User: The target is a nitrogenase-associated protein from Pseudomonadota, possibly a single domain of it: MSSVIFYEKPGCTGNARQKALLREAGHEVEARNLLVHPWTAGALRSFFGGRPVAEWFNTSAPRIKSGEVSPQTLDEAAALALMLAEPLLIRRPLIECDGRRECGFDAAIERWLAVAQPAGDREGCPRNGAHAAHEPHACPSPASPAAGAA

The starting design is a nanobody: EVQLVESGGGLVQPGGSLRLSCAASGFISYLVVMGWFRQAPGQEREFVALIIRSDGSTDYSDSARGRFTISRDNAKNTVYLQMNSLKPEDTGVYFCAADDDEADTDEVFYLYWGQGTQVTVSS

Co-folded model of the target and the binder:
């Protein structure tokens, strides 16, 4: 049984659709509320990988759309401090499966988690140019995929 | 820019029906979502229903599900809220809202708002 930890915003219709896609692909989804989760800077940072800091943000957030927060001007420490103070700024979803942590829900993540692409719906909540994830098949079950033994 | 104008509010007895309309004008081709929120006196504004323009999919609050139906007329750039089986707790000002980016039940994600239309459900 594969278990996917899915950090979401309740009420985001994109996150709701993404959870449904993961369940249809056969994953057991454990949803967590990203906005109230007790993040530390280190834990949060581990979801962003090598992505530029600007790509860590939810570009749909009101303070970003208004220009009050400009992700392109922030270094890593400033970005994490803002996100800890205001989790609505964090790019969604944050996903953990088999020790791999990622942000966003793009085609690379869909390949990683073996999600079938429904017609007419490519992109969920995040708008910030999602980066392709590594090794798309590492995570689909609690046991390594059969290929994991090879 | 984008302007939203609500209509169709009024006084109705419990169990009655109303249909609200929201006409959108301006640069509306970029809108992703339209929806309805409501506010009772002394309360925070709460989500009622939304409709996504690209595929017509909808979402409803628990209190609206099964009684209210959101729909659209793309030719008129108008969204409707059909409210059936109305209850006194449905009383409030109903606001049309829209956004060009994210479909969400949280009001903070809506860039454009109408002025609201009053709905009163009382015997």
């Amino acid at each position: 049984m594969s278990s996917v930890i899915f950090y979401e915003k309740p009420g985001c219709t994109g996150n709701a659709r993404q959870k449904a896609l993961l369940r249809e692909a056969g994953h057991e989804v454990e949803a967590r509320n990203l906005l109230v989760h007790p993040w530390t800077a280190g834990a949060l940072r581990s979801f962003f990988g090598g992505r530029p800091v600007a790509e860590w943000f939810n570009t749909s957030a009101p303070r970003i759309k208004s220009g009050e927060v400009s992700p392109q001007t922030l270094d890593e420490a400033a970005a994490l401090a803002l996100m800890l103070a205001e989790p609505l700024l964090i790019r969604r979803p944050l996903i953990e499966c088999d020790g791999r942590r990622e942000c966003g829900f793009d085609a690379a993540i869909e390949r990683w988690l073996a999600v079938a692409q429904p017609a007419g719906d490519r992109e969920g909540c995040p708008r910030n140019g999602a980066h392709a994830a590594h090794e798309p098949h590492a995570c689909p079950s609690p046991a390594s995929p059969a290929a994991g033994a090879a | 820019e984008v302007q939203l104008v609500e209509s169709g509010g009024g006084l109705v007895q419990p169990g009655g029906s109303l249909r609200l309309s929201c006409a959108a004008s301006g640069f509306i081709s970029y809108l992703v979502v339209m929806g309805w929120f409501r506010q009772a006196p002394g309360q925070e504004r709460e989500f009622v229903a939304l409709i996504i323009r690209s595929d017509g999919s909808t979402d409803y609050s628990d209190s609206a599900r099964g009684r209210f139906t959101i729909s659209r007329d793309n030719a008129k750039n108008t969204v409707y809220l059909q409210m059936n089986s109305l209850k006194p707790e449905d009383t409030g000002v109903y606001f049309c809202a829209a956004d060009d980016d994210e479909a969400d039940t949280d009001e903070v994600f809506y860039l454009y708002w109408g002025q609201g239309t009053q709905v009163t459900v009382s015997s």

How does it sit on the target?

Expert: Mostly through its CDR3 loop. With each chain numbered sequentially rather than by an antibody scheme, binder D99 and D100 form salt bridges with target K65, E102 with target R92, and D104 and D106 with target K9. Binder D101 and E102 hydrogen-bond to target S60, while A103 and T105 pair backbone to backbone with target T13 and G11, respectively. Binder V108 rests against target P62, and F109 against target K9, S60, P62 and L88. In CDR2, L50 meets target T13 and D55 forms a salt bridge with target R17.

These structures are computed, so every effect on binding is a prediction, not a measurement.

User: What does A103N do in the binder?

Expert: A103N is predicted to impair binding. The alanine lies against target T13, with their backbones hydrogen-bonded. The mutant cannot be placed reliably, so its contacts are unknown, but asparagine may be too bulky for so close an approach.

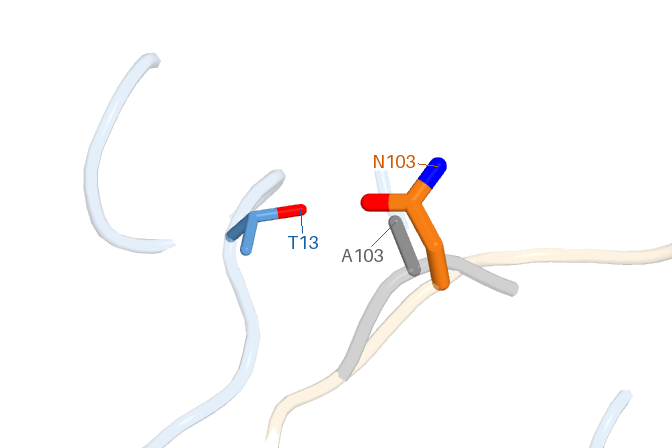
A103N beside target T13, overlaid on the earlier pose, with the old side chain gray, the new one orange and target residues blue. These views use one predicted model apiece and draw its polar contacts as dashes; the description keeps to bonds found in a majority of the models.

User: And D55E, in CDR2?

Expert: Predicted affinity falls with D55E. Glutamate keeps the charge that pairs with target R17 but carries it one carbon farther out. Reach may therefore matter, though the mutant's pose is too uncertain to confirm it.

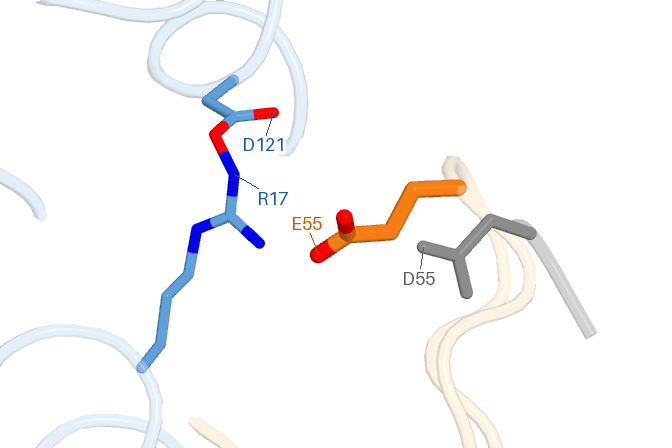
D55E with target R17 and D121.

User: How about T105Q?

Expert: T105Q lowers predicted affinity. Threonine nestles against target G11 and bonds to its backbone. Glutamine could in principle make the same backbone bond, so side-chain shape may be responsible, but no dependable pose shows how.

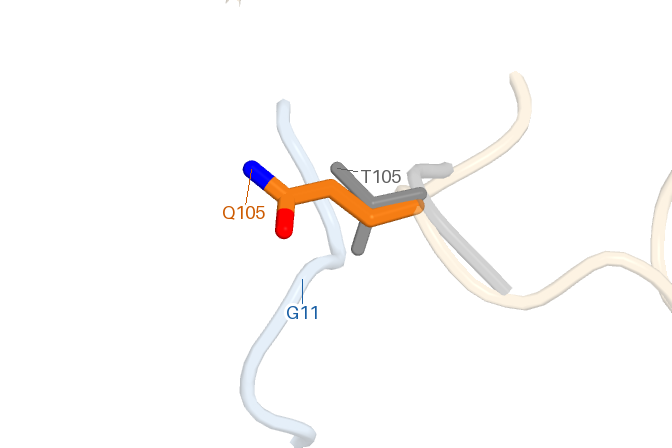
T105Q near target G11, overlaid on the earlier pose.

User: What happens with E102A/V108A?

Expert: The pair is predicted to impair binding. Alanine cannot reproduce the salt bridge from E102 to target R92, and it offers target P62 less surface than valine. Either could matter, and the mutant's placement is unresolved.

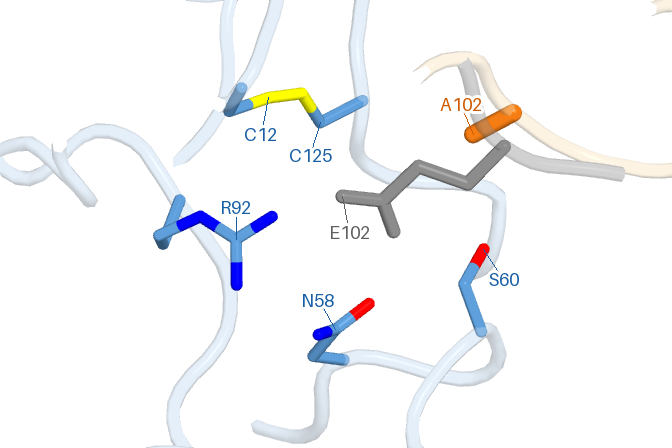
E102A on the earlier pose, with target C12, N58, S60 and R92.

User: And L31I/V108A?

Expert: Predicted affinity drops for L31I/V108A, with no clear bound arrangement. Binder L31, in CDR1, has no stable target contact. The recurrence of V108A suggests that contact with target P62 is useful, but that substitution is not isolated.

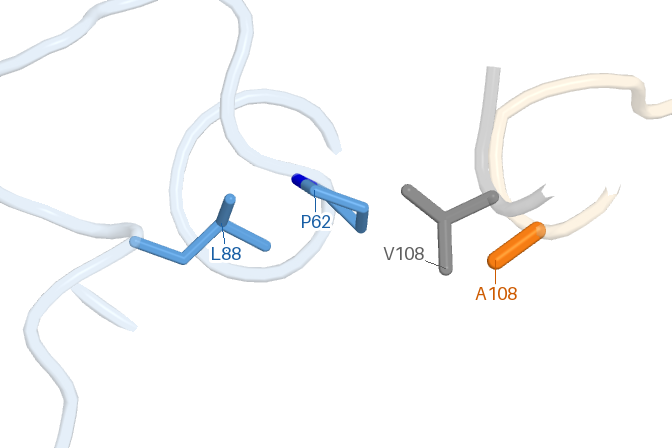
V108A with target P62 and L88.

User: What about A103P/T105S?

Expert: A103P/T105S is expected to impair binding. Both original residues pair with the target backbone, at T13 and G11. Proline removes a backbone hydrogen-bond donor and restricts the loop, while serine gives up a methyl group. Without a trustworthy pose, these remain possible causes.

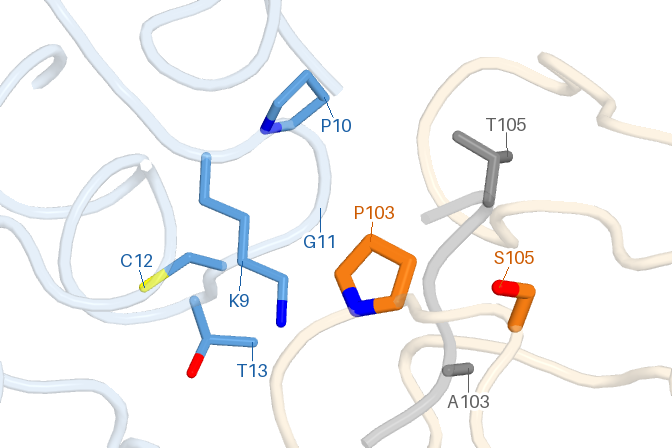
A103P/T105S along target K9 through T13.

User: How does I52L/A103S fare?

Expert: Its predicted affinity falls. Binder I52 only grazes target T13 and R17, whereas A103 sits snugly against T13. Even an added hydroxyl may be unwelcome there, but the new contacts are uncertain and leucine could contribute.

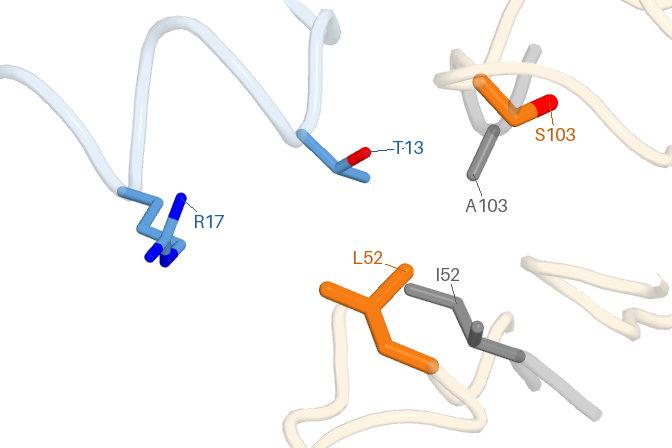
I52L/A103S with target T13 and R17.

User: And D59G/A103T?

Expert: D59G/A103T is predicted to impair binding and yields no reliable pose. Binder D59 only brushes target T13. A branched threonine at 103 might crowd that same residue, or glycine might loosen CDR2.

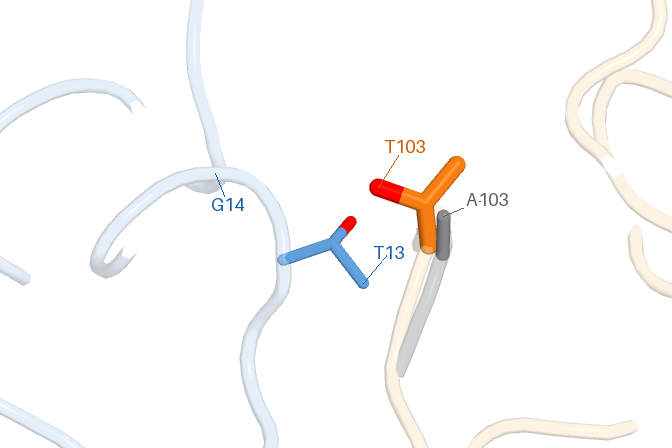
A103T on the earlier pose, beside target T13 and G14.

User: What does D101E/T105H do?

Expert: It lowers predicted affinity. D101E lengthens the residue that hydrogen-bonds to target S60, and T105H puts a ring where threonine meets target G11. Extra bulk is a plausible problem at either site, although the mutant's geometry is unsettled.

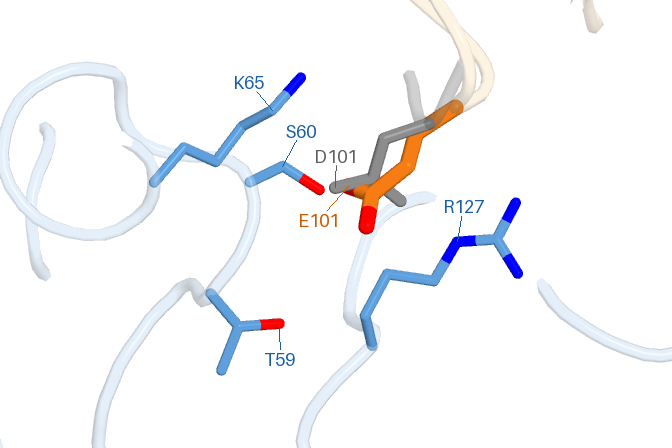
D101E on the earlier pose, with target T59, S60, K65 and R127.

User: What about E102I/A103H?

Expert: Predicted affinity falls with E102I/A103H. Isoleucine has no charge to offer target R92, and histidine needs far more room than alanine beside target T13. That reasoning rests on the old contacts, since the new ones cannot be assigned.

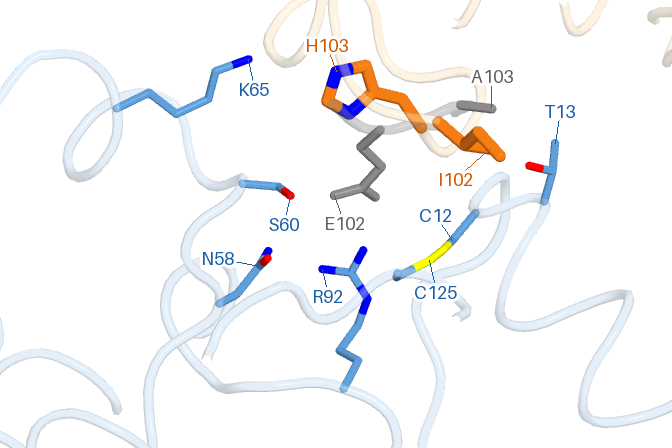
E102I/A103H on the earlier pose, with target C12, T13, N58, S60 and R92.

User: And D100Q/V108Y?

Expert: This mutant is predicted to impair binding. Glutamine removes the charge that D100 presents to target K65, and tyrosine may overfill valine's place against target P62. The pose is doubtful, and the effects cannot be separated.

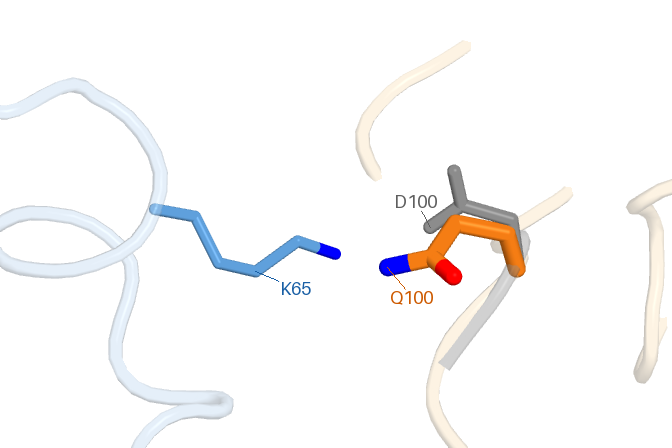
D100Q near target K65, overlaid on the earlier pose.

User: How about S57P/D104I?

Expert: With S57P/D104I, predicted affinity falls, so the start remains the working design. Binder D104 lies against target K9 and C12 and forms a salt bridge with the lysine, which isoleucine cannot do. Binder S57 hardly reaches target R17, but proline could distort CDR2. No convincing pose distinguishes these explanations.

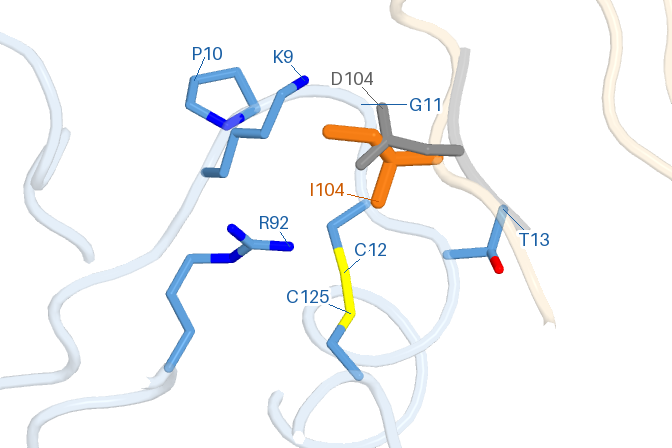
D104I on the earlier pose, with target K9 through T13 and R92.

User: What happens with V32R/S57I?

Expert: V32R/S57I is predicted to improve binding and becomes the working design. Binder V32 has no lasting target contact, and R32 only skims target H137. I57 brushes target T13 as well as R17, while binder L50 loses its packing against T13. These marginal contacts do not explain the gain, and neither substitution can take the credit alone.

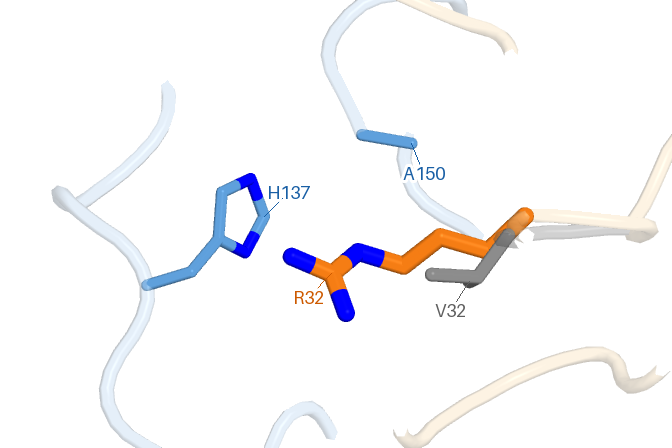
V32R with target H137 and A150, the old binder overlaid on the new pose.

User: And Y30D/I57Y on top of that?

Expert: Predicted affinity rises, and Y30D/I57Y is carried forward. Binder position 30 makes no consistent contact before or after. Y57, however, settles against target T13 and R17, which isoleucine only grazed, and binder D101 gains a salt bridge with target K65. A broad aromatic ring suits a threonine methyl and the long arginine side chain, so tyrosine is a plausible contributor, though its effect is not separated from that of Y30D.

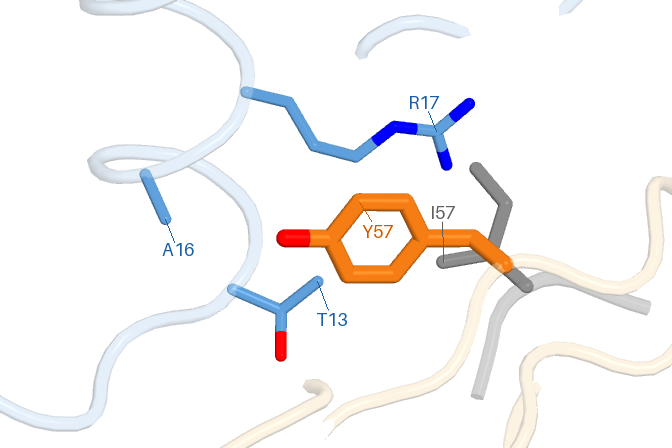
I57Y with target T13, A16 and R17.

User: What does D101G do?

Expert: D101G is predicted to improve binding greatly, and it joins the working design. The aspartate lies against target S60, hydrogen-bonds to it and pairs with target K65, whereas glycine scarcely touches either. Its neighbor E102, though, gains packing against target C12, a hydrogen bond to N58 and a backbone hydrogen bond to S60, while keeping its salt bridge with R92. Glycine's small size or flexibility probably lets the loop seat E102 better. A residue's own contacts can thus be worth less than the freedom it gives a neighbor.

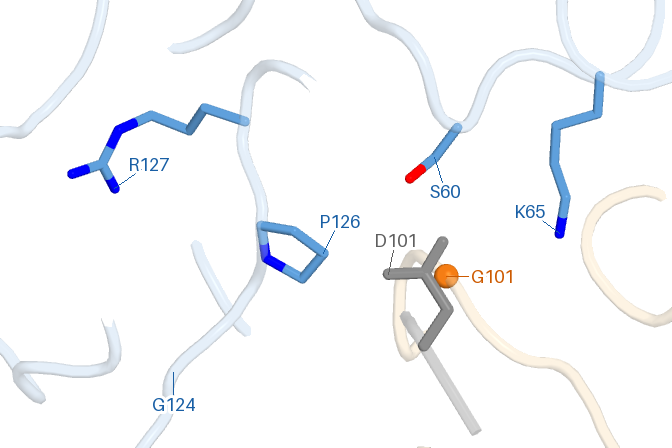
D101G with target S60, K65, G124, P126 and R127.

User: How does G101M/E102W fare?

Expert: Predicted affinity falls sharply with G101M/E102W, so the working design is unchanged. Methionine puts a long side chain where glycine had none. Tryptophan replaces the glutamate fitted among target C12, N58, S60 and R92 with a large uncharged ring. Both could disrupt that fit, although the mutant cannot be positioned with any certainty.

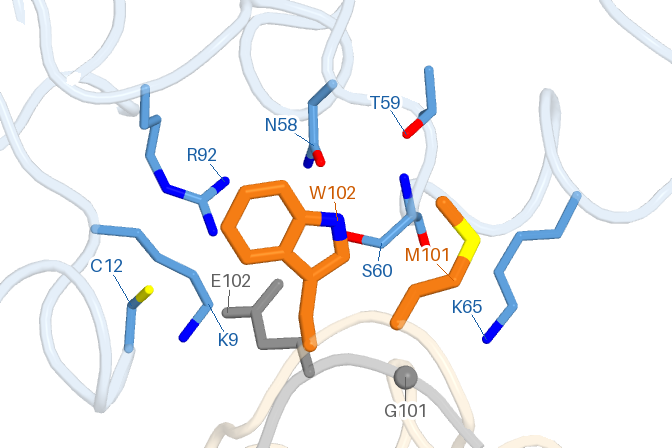
G101M/E102W with target C12, N58, S60, K65 and R92.

User: And D99N/F109A?

Expert: D99N/F109A is predicted to impair binding severely and is not kept. N99 loses the salt bridge with target K65, and A109 loses the ring's contacts with target K9, S60, P62 and L88. Binder E102 also loses its packing on target C12 and its hydrogen bonds to N58 and S60. This suggests that D99, F109 or both help hold the rest of the loop in place.

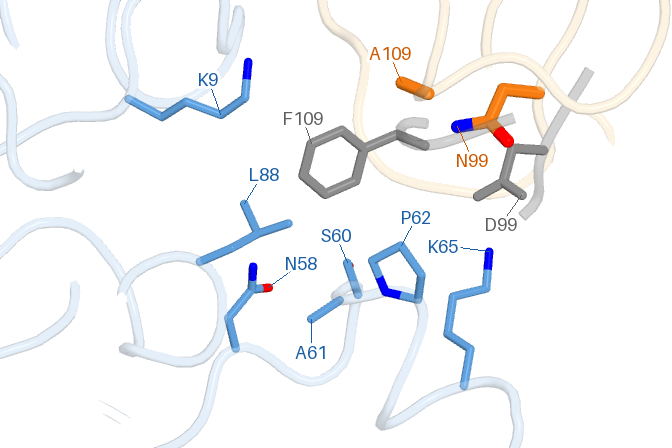
D99N/F109A with target K9, N58, S60, P62, K65 and L88.

User: Which design comes out best overall?

Expert: The one carrying Y30D/V32R/S57Y/D101G, whose predicted affinity is far above that of the start and whose interface is modeled with confidence: EVQLVESGGGLVQPGGSLRLSCAASGFISDLRVMGWFRQAPGQEREFVALIIRSDGYTDYSDSARGRFTISRDNAKNTVYLQMNSLKPEDTGVYFCAADDGEADTDEVFYLYWGQGTQVTVSS

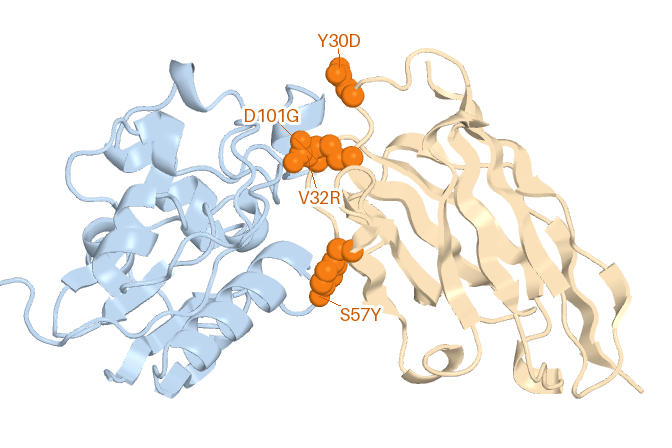
The whole final complex, with the target pale blue, the binder pale orange and side chains that differ from the start as orange spheres.

User: What does this target want from a binder?

Expert: The predictions favor acidic side chains facing its basic ones: binder D55 at target R17, D99 and D100 at K65, E102 at R92, and D104 at K9. Placement appears to matter as well as charge, since aspartate is preferred to glutamate at binder position 55, and glycine is strongly preferred to aspartate at 101.

They also favor compact residues where the backbones meet, with binder A103 at target T13 and T105 at target G11. Nonpolar surface completes the interface: binder V108 and F109 around target P62, and an aromatic Y57 against target T13 and R17. Binder D30 and R32 are present in the best design but have no clear role at the interface.

The changes to avoid, by these predictions, are enlarging binder positions 103 or 105, putting bulk at 101 and 102, neutralizing the acids that the best design uses for salt bridges, resizing V108 and removing the F109 ring. Much of that advice rests on paired substitutions, so it is firmest at 55, 101, 103 and 105, where single substitutions isolate the effect.